Engineer: What is the target?

Analyst: It is a Nudix hydrolase domain-containing protein from Pseudomonadota, possibly just one domain of it. All structures and outcomes here are computed predictions, untested by experiment.

Engineer: Here is the target sequence: MASSTPESAVPAARPRVAVAAVVMRGTQVLLVGSCRSGVEGYWGFPGGKLEFGETLFQAAERELLEETGVEAVAREVLTAVDVLVGGAVRPRAHFVLIATLCDYLSGEPVAADDAESAGWFPFERLDSLPLHPDVSAIVELARQRSS

And here is the starting design, a minibinder: SEKEIKVPAFFKAKKNGRPVTVFAPILLKQKDDSDDLEVEPVDGAGPGGISREELILILESIAEQYEKNPEALGLTPEQMQKIRDLLERLRRQQ

Predicted structure:
């Protein structure tokens, strides 16, 4: 039954789990861009919320395929990051973002419409993009784990 | 409308000395012939707004990121100067 007044019965805010898929090919990393609520998008890893009953690796592979058409195998957890929405002092939401290292198998990212895009970016271009602030550090960690 | 500055506000911050990532997209609006900026959350006109304390932290982080990589934020130098002026005024009223 769809609730008509969820705001009046809102339970205490709970952290949610999100998963990111870190996919490298040669000297490039796969990033997606988005436009959210009238804000020009940041580039970041493909990813999304963990679904009930899904493993972290399944979620990473699923979101990667859904958002980009790229196939990869998630192999290990790189790190976890607290993402606070609405501010650090009194956040409105909290995501625990689990970054996973994924081995590229196949596929070329499909360019999205104006609101969404995907592509391979050389590592040296990362400093020139509007990036999710954890991207550069996570890419460096991924590169170290792949050598 | 042309006096609106959309700031993605996606940055590293600290909470109790520990690093966190903050996502707080905001819309800065310039009043007609004033240099003052008003702040709104991007998600609409919900009540509550952004506290002075939180806004100072957000603007400080934006300024720091701009100094490190001016092109990453999509802000012009003029827009950044208006943000710095706002930050300075907010700090003085504490």
């Amino acid at each position: 039954m769809a609730s008509s007044t969820p705001e009046s019965a809102v339970p205490a805010a709970r952290p949610r789990v999100a998963v990111a898929a870190v996919v490298m090919r040669g000297t490039q990393v796969l990033l997606v861009g988005s436009c959210r609520s009238g804000v020009e998008g940041y580039w970041g890893f493909p990813g999304g919320k963990l679904e009930f009953g899904e493993t972290l690796f399944q979620a990473a592979e699923r979101e990667l395929l859904e958002e980009t058409g790229v196939e990869a195998v998630a192999r290990e957890v790189l790190t976890a990051v607290d993402v606070l929405v609405g501010g650090a002092v009194r956040p409105r939401a909290h995501f625990v973002l689990i970054a996973t290292l994924c081995d590229y198998l196949s596929g070329e990212p499909v360019a999205a419409d104006d609101a969404e895009s995907a592509g391979w970016f050389p590592f040296e271009r990362l400093d020139s993009l509007p990036l999710h602030p954890d991207v550069s550090a996570i890419v460096e960690l991924a590169r170290q784990r792949s050598s | 409308s042309e006096k609106e500055i959309k700031v993605p506000a996606f940055f590293k911050a600290k909470k109790n000395g520990r690093p966190v990532t903050v996502f707080a997209p905001i819309l800065l609006k310039q009043k007609d012939d004033s240099d003052d900026l008003e702040v709104e959350p991007v998600d609409g006109a919900g009540p509550g707004g952004i506290s002075r304390e939180e806004l100072i932290l957000i603007l400080e982080s934006i300024a720091e990121q701009y100094e490190k990589n001016p092109e990453a934020l999509g802000l012009t130098p003029e827009q950044m100067q208006k943000i710095r002026d706002l930050l300075e005024r907010l700090r003085r009223q504490q």

Where does it sit?

Analyst: Its second strand pairs with the target strand running through Asp82 and Leu84. Its first strand lies against target Val39, Tyr42, Pro133 and Asp134, and its first helix meets the target loop around Ala88.

Engineer: The first round tries p.Glu53Trp in that helix. What happens?

Analyst: Predicted binding is unchanged. Neither glutamate nor tryptophan makes steady contact with the target, so the large ring apparently finds nothing to cover. Glu53 stays.

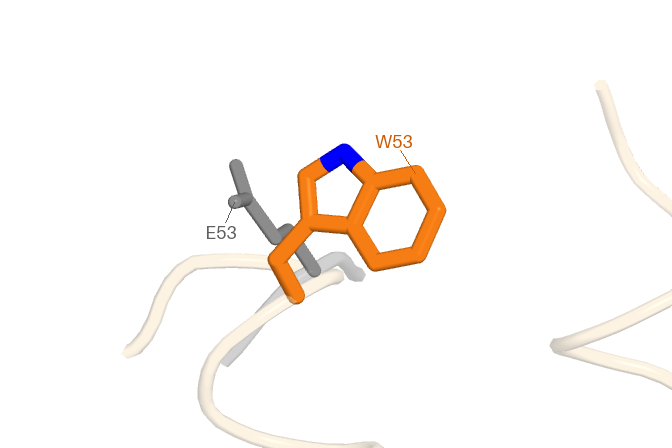
The p.Glu53Trp site, with the old binder overlaid on the new pose and no target residue near enough to draw; close-ups show old side chains gray, new ones orange and target residues blue. In every panel, a dashed line is a polar contact in that particular model; the discussion ignores those that don't recur across predictions.

Engineer: What about p.Phe23Val, in the second strand?

Analyst: It is predicted to be tolerated, though it is not adopted. Valine gives up the ring's contact with target Val85 but keeps the backbone hydrogen bonds to Leu84 and Gly86. In this design, strand pairing seems to matter more than the ring.

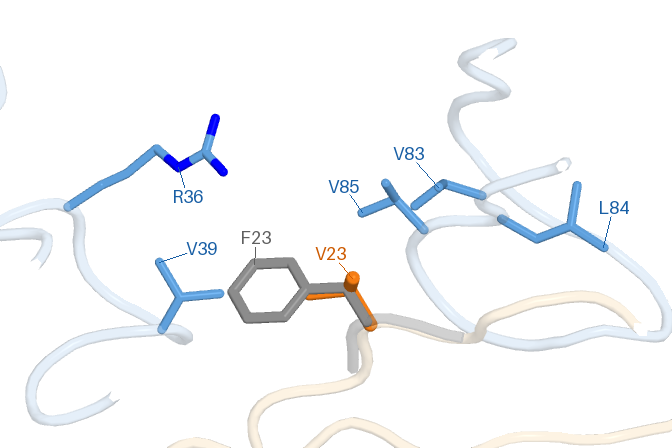
Replacement p.Phe23Val with target Val39, Val83, Leu84 and Val85.

Engineer: And p.Phe10Arg, in the first strand?

Analyst: It scores level with the start, so Phe10 remains. Like phenylalanine, arginine lies against target Tyr42, His132 and Pro133, and it adds a hydrogen bond to His132. Its long chain and flat tip can plausibly stand in for a ring.

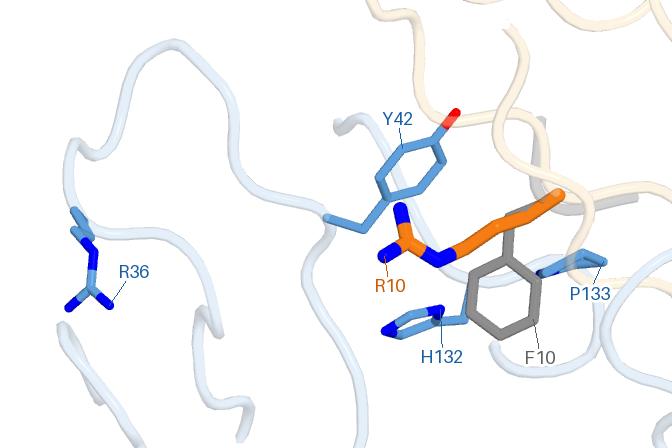
Replacement p.Phe10Arg with target Tyr42, His132 and Pro133.

Engineer: How does p.Pro8Asn fare, on the same strand?

Analyst: It brings a large predicted gain and becomes the best design so far. Proline rests against target Val39 and Tyr42. Asparagine instead hydrogen-bonds to the backbone of target Glu40, while its own backbone bonds to Tyr42. Proline lacks a backbone NH, so replacing it may open up this polar pairing. The gain comes despite binder Asp43 losing its salt bridge to target Arg92.

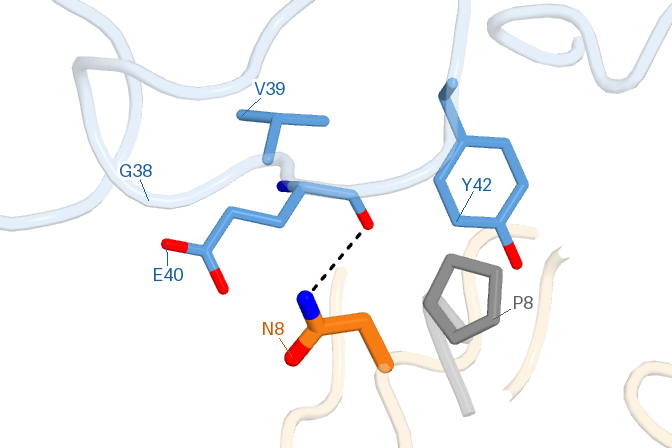
Replacement p.Pro8Asn with target Gly38, Val39, Glu40 and Tyr42.

Engineer: With Asn8 in place, what does p.Thr21Arg do in the second strand?

Analyst: The modelled interaction gets weaker. Arginine keeps the strand pairing and turns threonine's hydrogen bond with target Asp134 into a salt bridge, but loses the contact with Pro133. Compact threonine, a natural strand former, probably fits this spot better, and it stays.

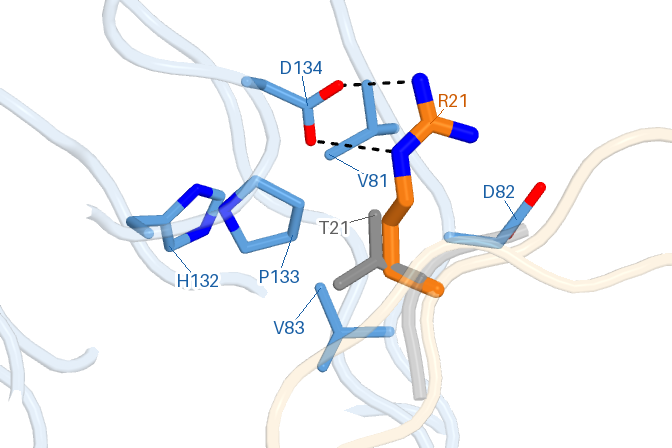
Replacement p.Thr21Arg with target Asp82, Val83, Pro133 and Asp134.

Engineer: What comes of p.Phe11Ile, in the first strand?

Analyst: A predicted loss, so it is dropped. Both side chains only graze target Pro133, so direct contacts explain little. Binder Asn8 loses its backbone bond to target Tyr42, which suggests the ring may help position the strand.

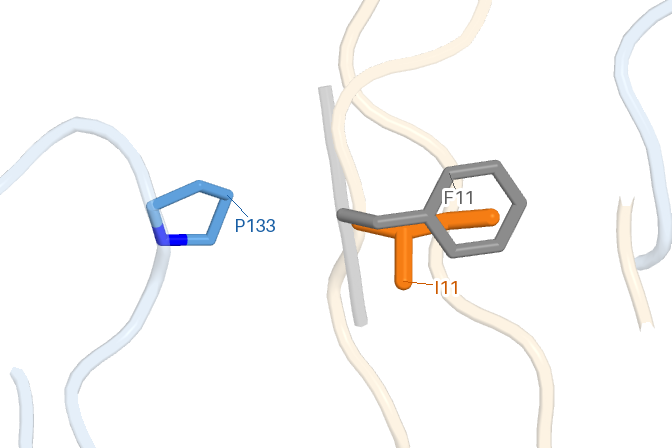
Replacement p.Phe11Ile with target Pro133.

Engineer: And next door, p.Phe10Glu?

Analyst: It scores far below the best design so far. Glutamate still reaches target Tyr42, His132 and Pro133 and hydrogen-bonds to His132, but the ring's contact with Val39 goes, as does binder Asn8's bond to Tyr42. Since arginine is tolerated in the starting design, the likely trouble is negative charge on a largely nonpolar patch near target Asp134.

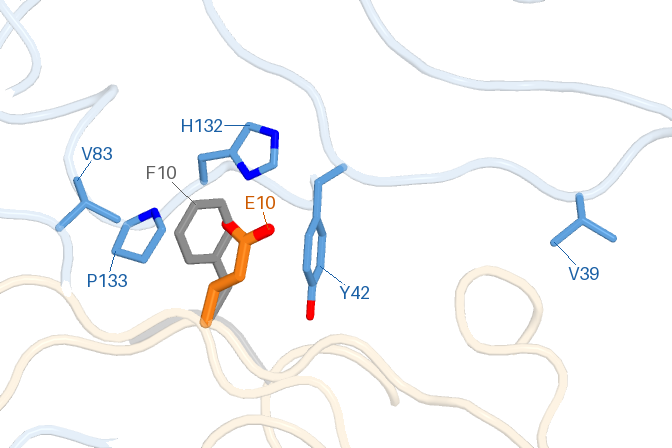
Replacement p.Phe10Glu with target Val39, Tyr42, His132 and Pro133.

Engineer: What does p.Phe23Ile do?

Analyst: Predicted binding is reduced, and Phe23 stays. In the Asn8 design, the ring reaches target Pro6, Gly38 and Val39. Isoleucine keeps the strand pairing but touches Val83 instead, and binder Asn8 again loses its bond to Tyr42. The similar valine is tested with Pro8 present, so the ring's value may depend on its surroundings.

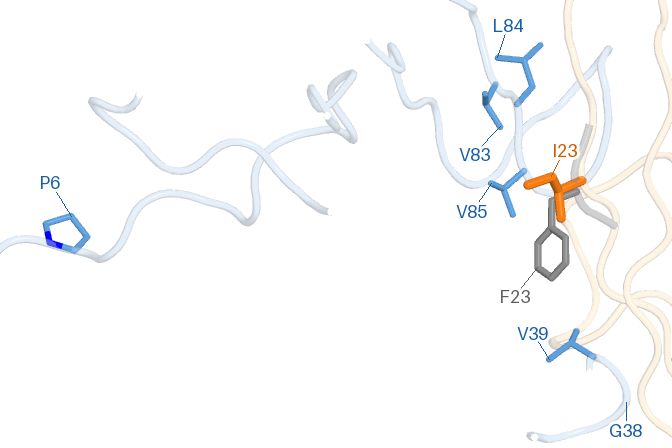
Replacement p.Phe23Ile with target Pro6, Gly38, Val39 and Val83.

Engineer: How about p.Lys15Glu, in the first strand?

Analyst: That is predicted to be damaging, so lysine is kept. Lysine hydrogen-bonds to the backbone of target Ala88, whereas glutamate merely brushes Ala88 and Val89. A backbone carbonyl needs a hydrogen donor, which a carboxylate cannot supply.

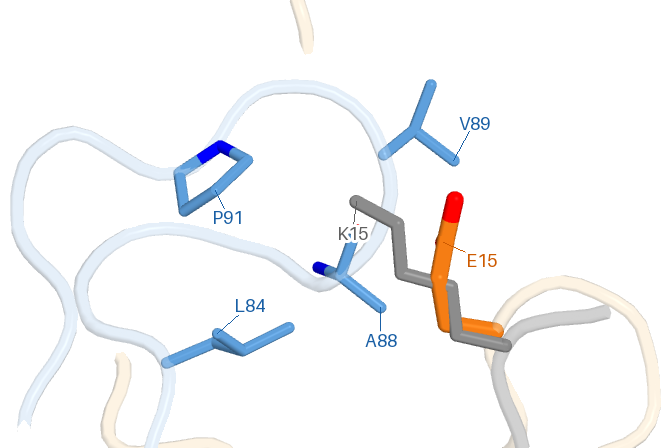
Replacement p.Lys15Glu with target Ala88, Val89 and Pro91.

Engineer: What happens with p.Asn8Lys?

Analyst: It scores below the asparagine design, which stands. Lysine retains the backbone bond to target Tyr42 and lies against Glu40, but forms no salt bridge and loses the hydrogen bond to Glu40's backbone. Removing proline therefore seems only part of the benefit, with the short amide contributing too.

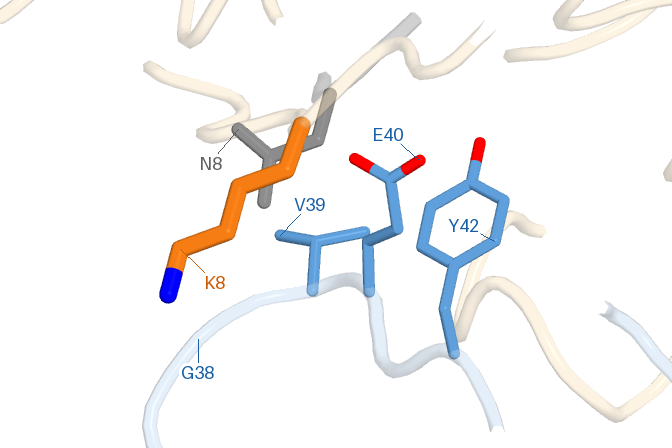
Replacement p.Asn8Lys with target Val39, Glu40 and Tyr42.

Engineer: And p.Asn69Gln, in a binder loop?

Analyst: The modelled interaction holds steady, and the replacement is not kept. Asparagine skims target Pro130, and the longer glutamine settles against it. Binder Lys15 also gains a bond to target Val89's backbone, but neither addition appears to count for much.

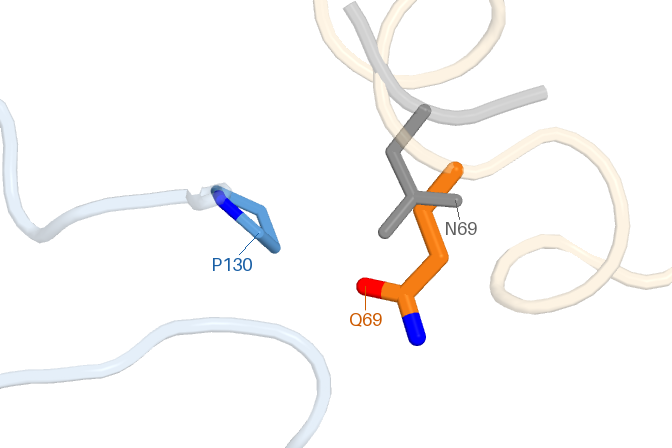
Replacement p.Asn69Gln with target Pro130.

Engineer: What is the result of p.Val20Lys, in the second strand?

Analyst: Predicted binding is reduced, so Val20 remains. Both residues touch target Leu84, but with lysine, binder Thr21 loses its backbone pairing with target Asp82, and binder Lys15 its bond to Ala88. Branched, nonpolar valine probably steadies the strand better than a flexible, charged chain.

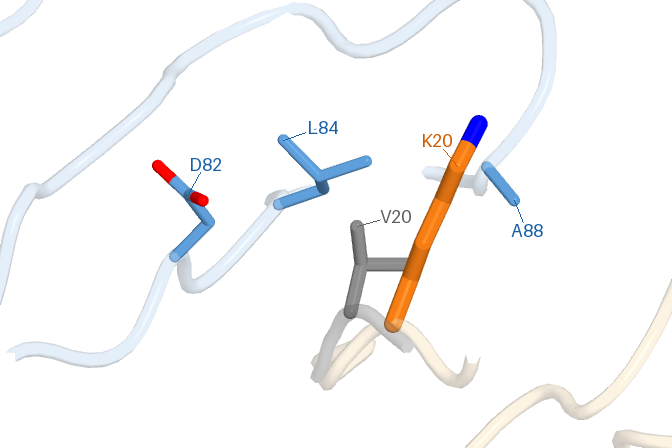
Replacement p.Val20Lys with target Asp82, Leu84 and Ala88.

Engineer: What about p.Glu54Asp, in the first helix?

Analyst: Predicted binding is greatly improved, making this the best design so far. Glutamate touches target Val89 and hydrogen-bonds to the backbone of Ala88 and Val89. Aspartate keeps those contacts, adds a bond to Arg90's backbone and nestles against Gly87 and Ala88. Being shorter, it seems to draw the target loop closer: binder Gly48 now bonds to Arg90, and binder Ser51 meets Val89 and Arg90.

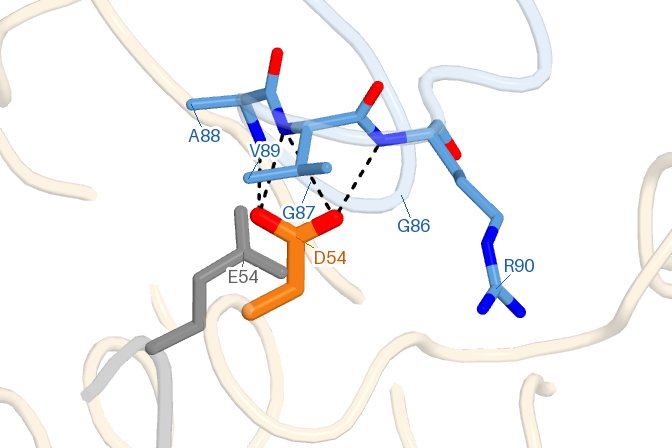
Replacement p.Glu54Asp with target Gly87, Ala88, Val89 and Arg90.

Engineer: With Asn8 and Asp54 carried forward, how does p.Ser51Pro fare, in the loop before that helix?

Analyst: There is no clear predicted gain or loss, so serine stays. Proline touches the same target residues, Val89 and Arg90. Binder Pro47 gains a backbone bond to Arg90, while binder Gly48 and Gly44 lose theirs to Arg90 and Arg92. The loop seems able to rearrange at little cost.

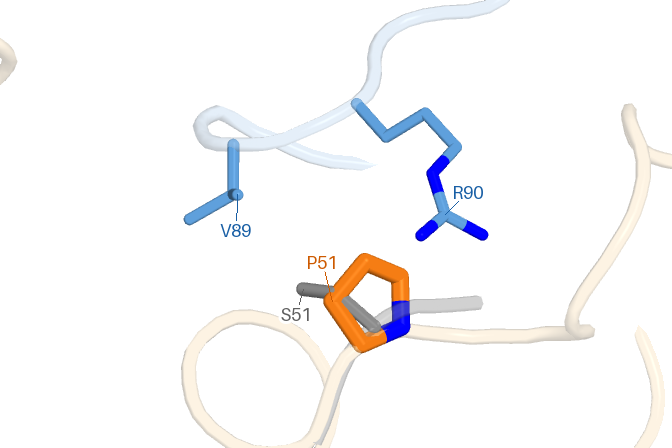
Replacement p.Ser51Pro with target Val89 and Arg90.

Engineer: And p.Lys15Arg?

Analyst: It is predicted to be tolerated, without displacing lysine. Arginine preserves the bond to target Ala88's backbone, adds another to Val89's and touches Pro91. Given the glutamate result, a positively charged donor seems to be what counts.

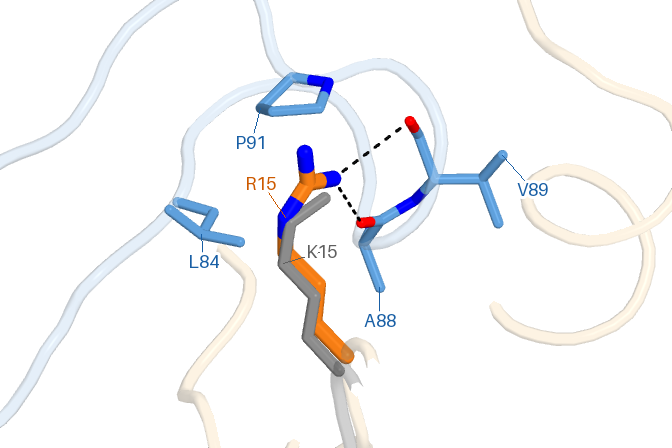
Replacement p.Lys15Arg with target Ala88, Val89 and Pro91.

Engineer: What does p.Asp54Asn do?

Analyst: The modelled interaction gets much weaker. Asparagine touches only target Gly87 and loses the bonds to the backbone of Ala88, Val89 and Arg90. Binder Gly48 and Ser51 also let go of that loop. The amide is close to aspartate in size, so the loop's backbone NH groups probably need a charged acceptor, which glutamate also offers.

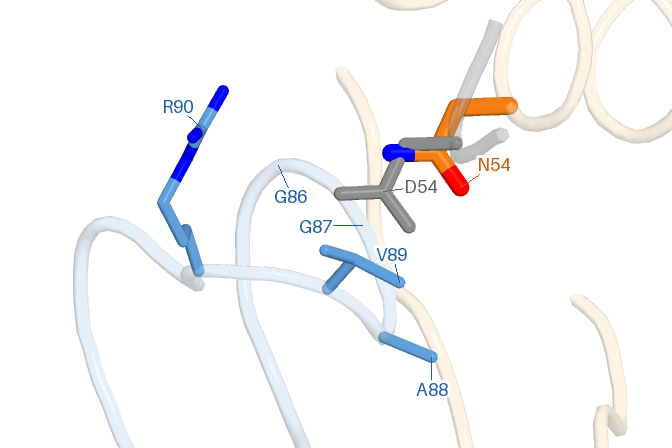
Replacement p.Asp54Asn with target Gly87, Ala88, Val89 and Arg90.

Engineer: Which design is best overall?

Analyst: The one with p.Pro8Asn and p.Glu54Asp. It scores far above the start, and its interface is confidently predicted. Its sequence is: SEKEIKVNAFFKAKKNGRPVTVFAPILLKQKDDSDDLEVEPVDGAGPGGISREDLILILESIAEQYEKNPEALGLTPEQMQKIRDLLERLRRQQ

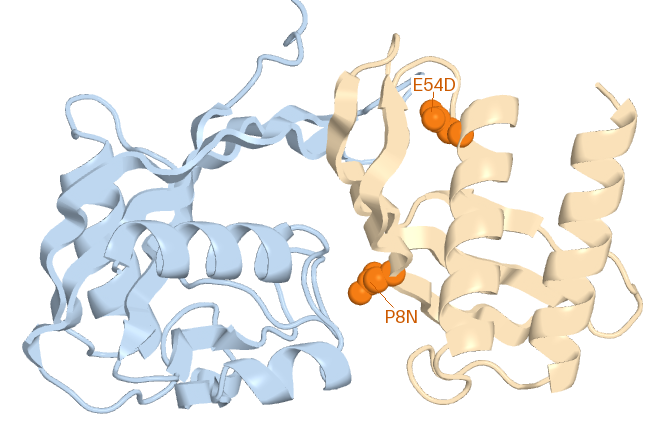
The final complex, with the target pale blue, the binder pale orange and the side chains that differ from the start as orange spheres.

Engineer: So what does this target want from a binder?

Analyst: The predictions favor a strand paired with target Asp82, Leu84 and Gly86, with compact, branched residues at binder positions 20 and 21, and Phe23 retained once Asn8 is present. At the target loop from Gly87 to Arg90, they favor a short carboxylate at binder position 54 and lysine or arginine at 15.

On the other flank, they favor asparagine at binder position 8, although the final model shows only its backbone bond to target Tyr42. Position 10 suits phenylalanine, or possibly arginine, against target Tyr42, His132 and Pro133. Binder Phe11 is worth keeping, and binder Lys12 supplies a salt bridge to target Asp134.

The predictions argue against glutamate at binder positions 10 and 15, long positive chains at 8, 20 and 21, and a neutral amide at 54. The replacements tried at 51, 53 and 69 make little predicted difference.